The target was a Hedgehog/Intein (Hint) domain-containing protein from Paracoccaceae.

Target sequence: MGATPRGETALRHLVRLAAGTAVHTLRGTLPVEALREGDRVIARSGAIRLERVWLEAPRDVEVVHVGAGTVAHGRPEGAQRIPADQPLLLRGERADLVYGRSPVTVPARRIVDGRLTRLLRVPDLRLVTLAFAAPAAIFAGDLEPVTCPESASASA

Starting minibinder: QRRRLNRRTQRIVEELARELFRVYRRLKSRRQKRQEKRHMRKVFRLIFGIDDEEFNELWRRLSQ

All structures and outcomes described here were computed, not measured, with each design judged at its predicted binding interface.

The first step made the swaps L20Y and F48Q in the starting binder, which served as the reference, and gave a large predicted loss. In the binder's first helix, L20 had rested against the target's L26 and I42, while F48 in the second helix had grazed target R44. The variant could not be placed reliably. Added polarity may have suited either position poorly.

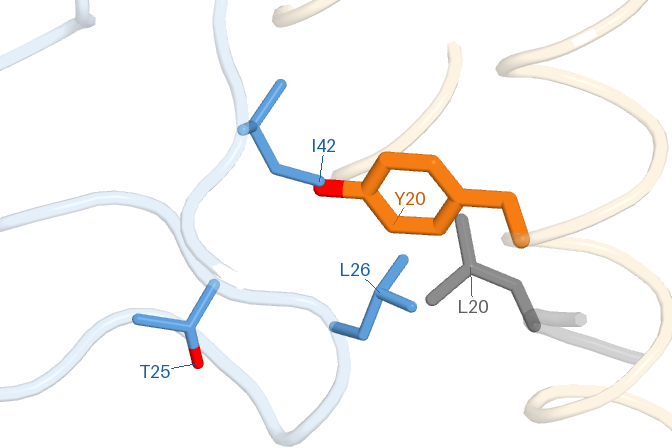
L20Y beside target T25, L26 and I42, with the old side chain gray, the new one orange and target residues blue. Each close-up shows one of several predicted models, with close polar atoms joined by dashes; the text goes by what most predictions agree on, which may be fewer bonds.

Next came K42E and I47T, also a large predicted loss. Binder K42 had held no steady contact, but I47 had lain against target I42, R44 and F139, with a backbone hydrogen bond to R44. No dependable pose emerged. Threonine's hydroxyl plausibly fitted this largely nonpolar spot badly, although the charge reversal could also have mattered.

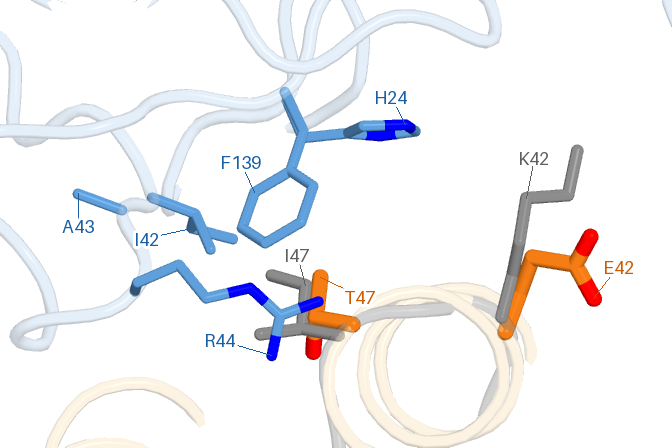
I47T and K42E, with target H24, I42, R44 and F139.

Pairing E19Y with I47F produced a predicted loss. Tyrosine still touched target L26 but gave up glutamate's salt bridge to target R40. F47 kept the backbone bond and the contact with F139, yet left target I42 for D142, L143 and E144. The binder shifted, making new contacts along its second helix while its I12 came away from target S45.

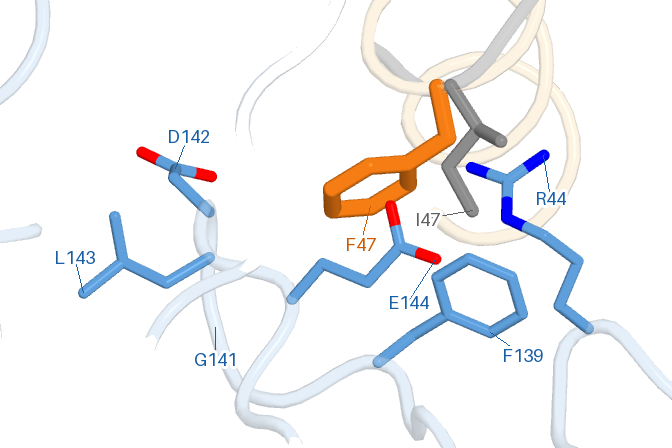
I47F among target R44, F139, D142, L143 and E144, with the old binder laid onto the new pose.

E19W with I47V likewise brought a predicted loss. The binder adopted a different pose, in which W19 lay against target H24, F139 and D142 through E144 and hydrogen-bonded to the backbone of G141. V47 met target I42 and G46. The tryptophan's broad contact apparently did not make up for the lost bonds to target R40 and R44.

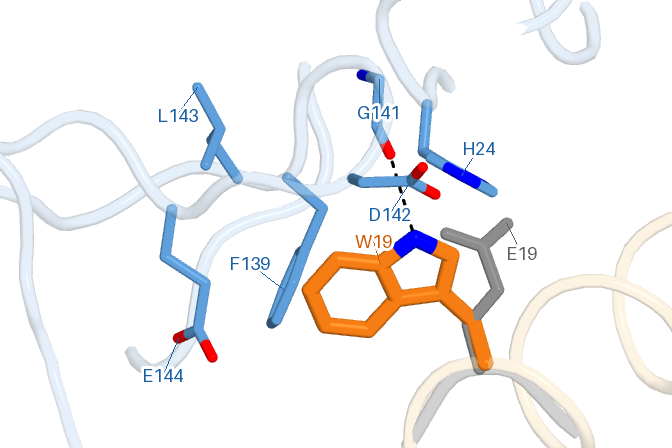
E19W near target H24, F139 and G141 through E144, with the old binder laid onto the new pose.

The swaps R26Q and E36A delivered a large predicted gain, and this design became the reference. Binder position 26 had no steady target contact before or after, and alanine at 36 merely removed a faint touch on target L26. The contacts did not explain the result. Alanine may have steadied the second helix, but neither swap was tested alone.

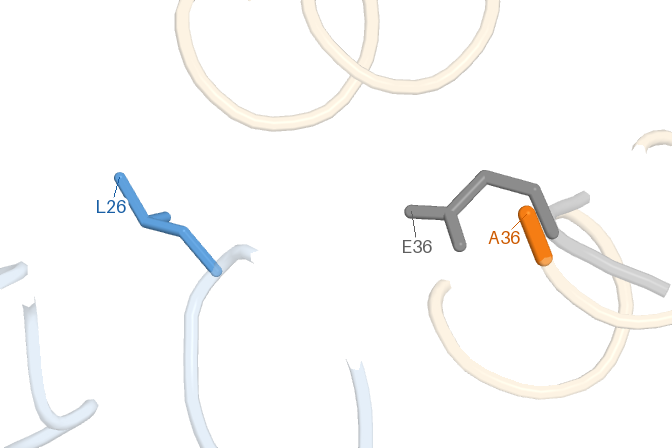
E36A beside target L26.

E19W and I47V were then tried on this new reference, where the predicted loss was large. No reliable pose remained to compare with the old contacts of E19 at target L26 and R40, or of I47 at target I42, R44 and F139. The pair had now fared poorly in two backgrounds.

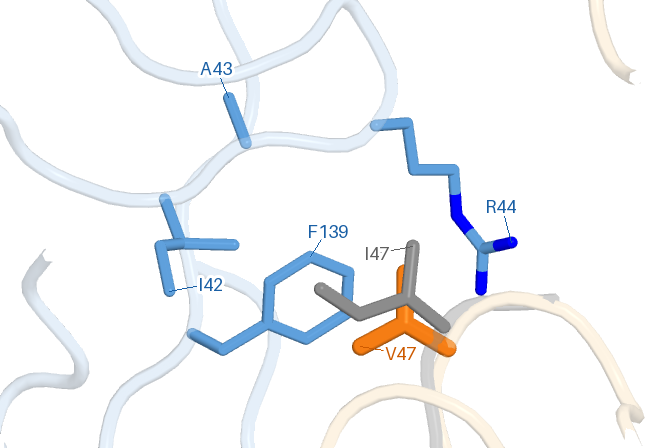
I47V with target I42, R44 and F139, the variant laid onto the earlier design's pose.

Combining R11A with I47V yielded a predicted gain, and both swaps entered the reference. Binder position 11 made no steady contact in either form. The shorter valine let go of target I42 but stayed against R44 and F139 and kept the backbone bond. Binder H39 gained a hydrogen bond to the backbone of target T25, while L20 left target I42 and V43 left target H24. Valine was evidently acceptable, which made E19W the likelier cause of the earlier pair's losses.

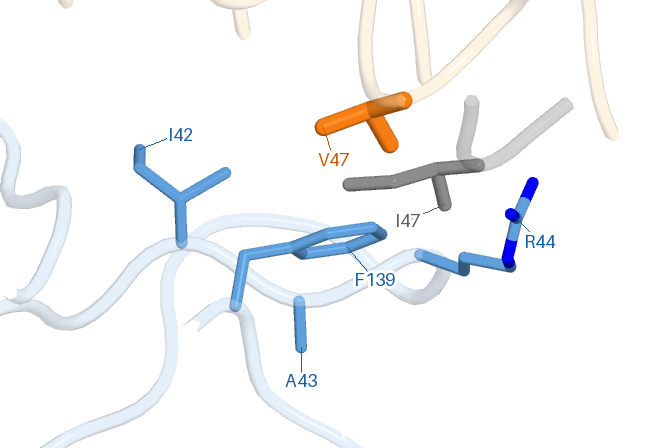
I47V beside target I42, A43, R44 and F139.

The following step, V23L with F48E, ended in a large predicted loss. Leucine turned a glancing contact with target L26 into a firm one, and binder L46 reached target H24. However, E48 made no steady contact, and V47 no longer lay against target R44. Replacing a side chain near that arginine with an acid had not created a salt bridge.

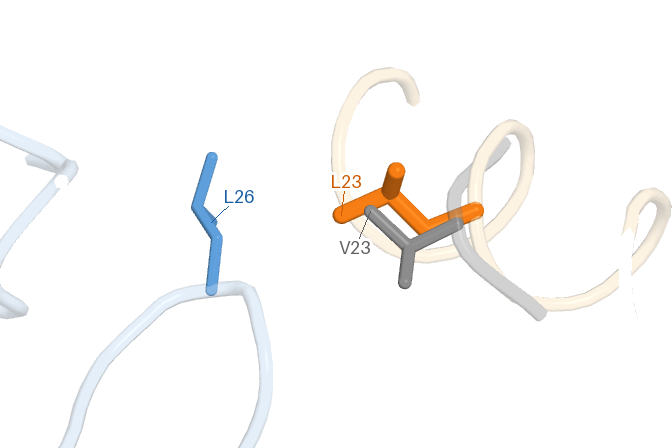
V23L next to target L26.

L20A and F48D together also caused a large predicted loss. Alanine hardly reached target L26, and aspartate only brushed target R44. Binder H39 lost its bond to target T25, and V47 its packing against R44. New contacts, including a salt bridge from binder K42 to target D142, did not compensate, perhaps because so much nonpolar surface had been removed.

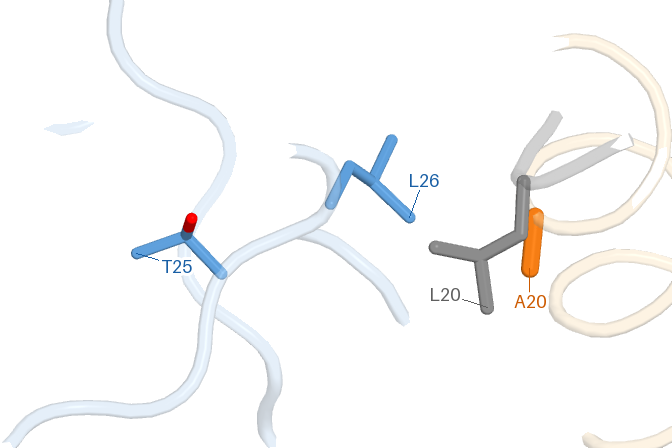
L20A near target T25 and L26.

With L16V and F48Y, the outcome was a predicted loss. Binder L16 had covered target I42 and A47, whereas valine met only G46. Y48 settled against target I42 and R44 and hydrogen-bonded to the backbone of A43, while binder H39 switched its bond from target T25 to T29. Valine's shorter reach and weaker preference for helices may have outweighed the tyrosine's new contacts.

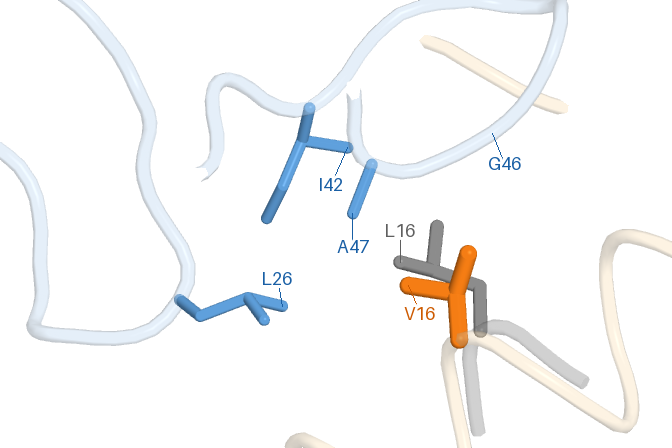
L16V with target L26, I42, G46 and A47.

Introducing I12P and L16P led to a large predicted loss. I12 had sat against target S45, and L16 against target I42 and A47, but the variant had no trustworthy placement. Proline lacks the backbone hydrogen that helical bonding requires, so two prolines a turn apart probably disrupted the first helix.

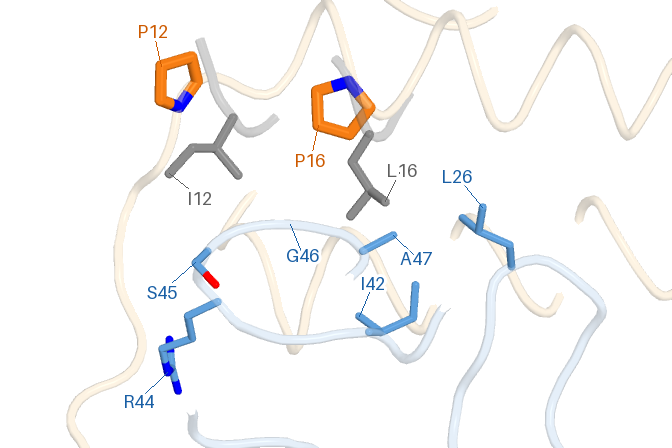
L16P and I12P near target I42, S45 and A47, the variant laid onto the earlier design's pose.

H39K with L46F was another large predicted loss. Binder H39 had bonded to the backbone of target T25 and leaned on G28, while L46 had touched target F139 and made a backbone hydrogen bond to R75. The new pose was too uncertain to interpret. A long, charged lysine may have been a poor substitute for a compact ring so close to the target's backbone.

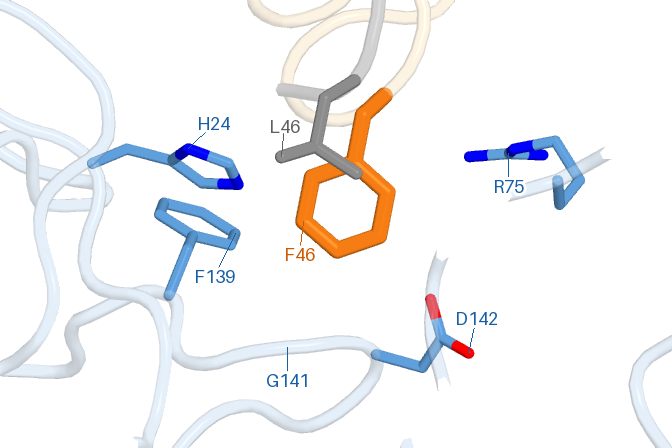
L46F among target H24, R75, F139 and D142.

The swaps E19D and L46M resulted in a predicted loss. Aspartate preserved the charge and the contact with target L26 but lost the salt bridge to R40, presumably because it was one carbon shorter. Methionine kept target F139 and added H24, though the backbone bond to R75 disappeared, as did the packing of binder V47 against target R44.

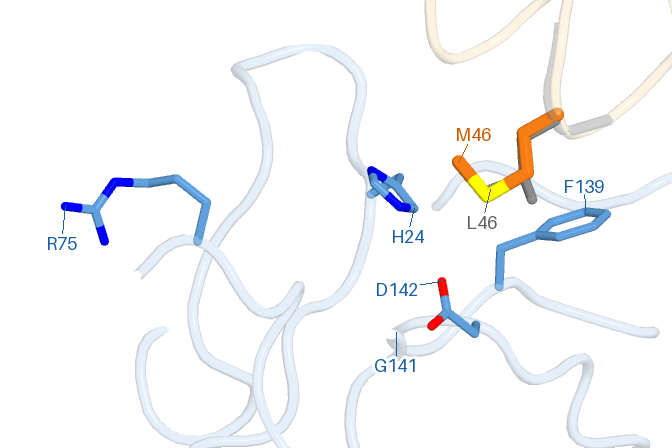
L46M beside target H24, R75, F139 and D142.

L20F and L58F left the prediction essentially unchanged, and neither was carried forward. F20 spanned target L26 and I42, where leucine had reached only L26, but binder L16 lost its own hold on I42. One contact may simply have replaced another. Position 58, in the binder's third helix, had no steady target contact with either side chain.

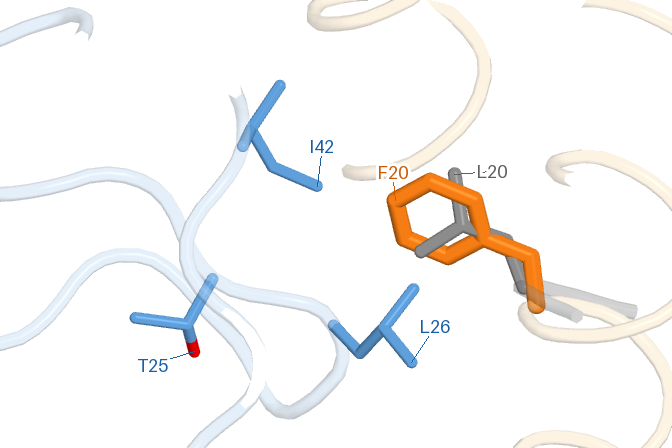
L20F with target T25, L26 and I42.

I12A combined with L46W gave a large predicted loss. Alanine gave up the contact with target S45. Tryptophan spread across target H24, F139 and D142 through E144, hydrogen-bonding to E144, and binder H39 moved its bond from target T25 to H24. As with W19, covering this patch with a big ring did not add up to a better design, though shortening I12 may have been responsible.

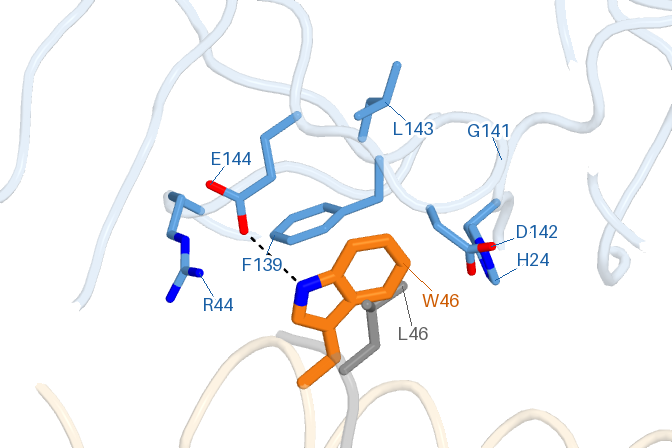
L46W among target H24, F139, D142, L143 and E144.

From L20M and H39T came a further large predicted loss. Methionine touched target I42 in place of L26. Threonine only skimmed target H24 and T29, without histidine's bond to T25 or its contact with G28. Both swaps thus loosened the hold on the target's T25 to G28 stretch, which probably mattered more than the contacts gained elsewhere.

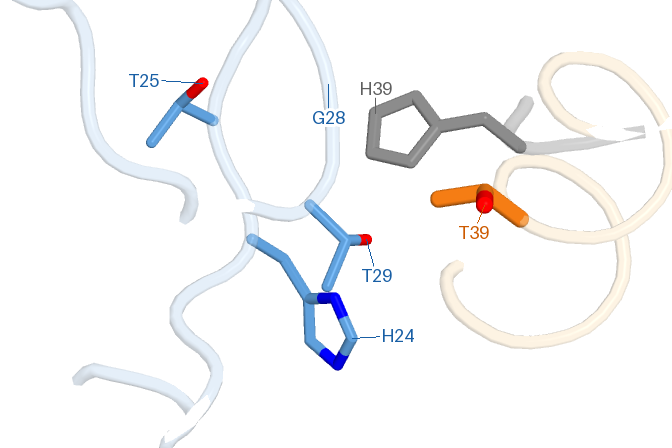
H39T near target H24, T25, G28 and T29.

V43I and V47L, both in the second helix, registered a predicted loss. I43 kept target I42 and added F139. L47 retained the backbone bond to target R44 and the contact with F139, but its packing moved from R44 to E144. Binder K42 formed a salt bridge with target D142, and H39 lost its bond to target T25. The extra bulk may have nudged the helix out of its favored seat.

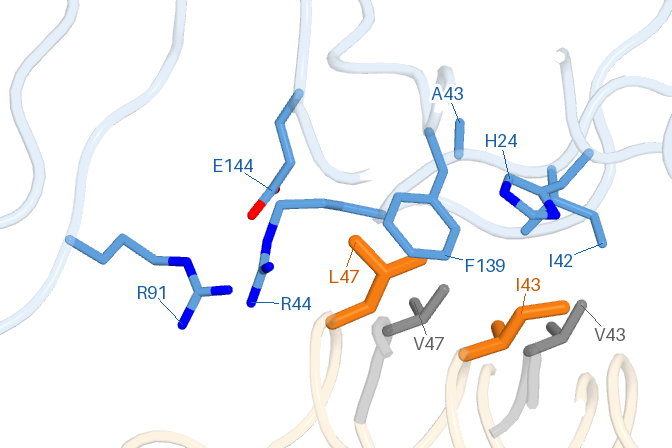
V47L and V43I with target I42, R44, F139 and E144.

For E19Y with L46M, the predicted loss was large. The variant found no convincing pose, whereas E19 had engaged target L26 and R40, and L46 target F139 and R75. Tyrosine could not supply a salt bridge, a plausible cause, although L46M had also appeared in an earlier loss.

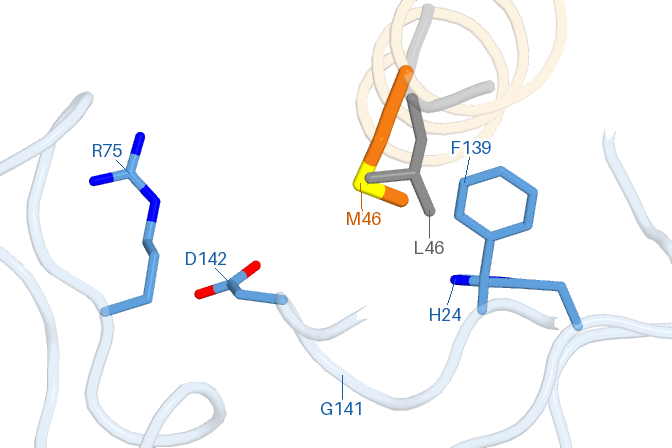
L46M near target H24, R75, F139 and G141.

L20F paired with L27R made a predicted gain and became the reference. F20 again spanned target L26 and I42, as binder L16 withdrew from I42. In the binder's loop, L27 had made no steady contact, but the new arginine hydrogen-bonded to the backbone of the target's own R27. Since L20F had brought no change alongside L58F, the arginine was the likelier source of the gain, though it was never tested alone.

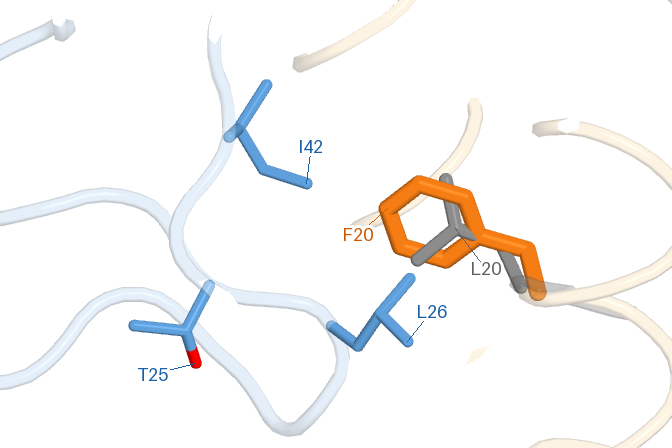
L20F beside target T25, L26 and I42.

That design was the best overall. It carried R11A, L20F, R26Q, L27R, E36A and I47V, had a confidently modelled interface, and amounted to a large predicted gain over the start.

Final minibinder: QRRRLNRRTQAIVEELAREFFRVYRQRKSRRQKRQAKRHMRKVFRLVFGIDDEEFNELWRRLSQ

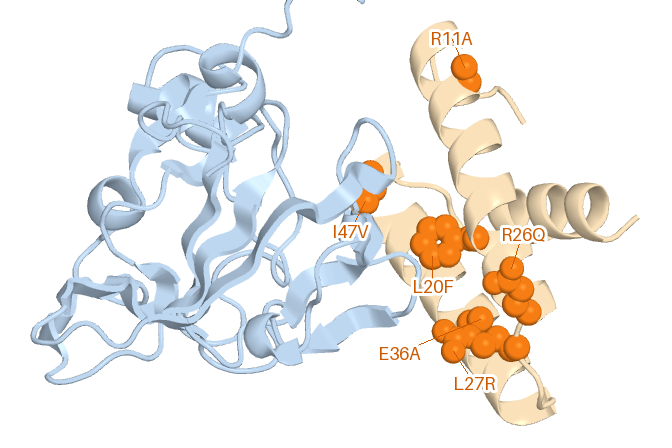
The whole final complex, with the target pale blue, the binder pale orange and side chains that differ from the start as orange spheres.

The predictions favored a binder that covered the target's nonpolar L26, I42 and F139 and held the edges with polar bonds. On the first helix, that meant I12 against target S45, L16 against target A47, and leucine or phenylalanine at 20 over target L26. Position 19 did best as glutamate, with both the charge and the length to reach target R40. On the second helix, the preference was for histidine at 39 beside target T25, G28 and T29, followed by modest aliphatic side chains: V43 on target I42, L46 on target F139, and valine or isoleucine at 47 with its backbone bond to target R44. Arginine at binder position 27 accompanied a gain, as did A11, Q26 and A36, although those three made no steady target contact.

The predictions disfavored designs with prolines in the first helix, replacements for E19, H39 or F48, smaller side chains at 12, 16 or 20, tyrosine or methionine at 20, threonine or leucine at 47, or added bulk at 43, 46 or 47. New contacts with the target's D142 to E144 stretch appeared only in predicted losses. Because swaps always came in pairs, each of these single-position preferences remained an inference.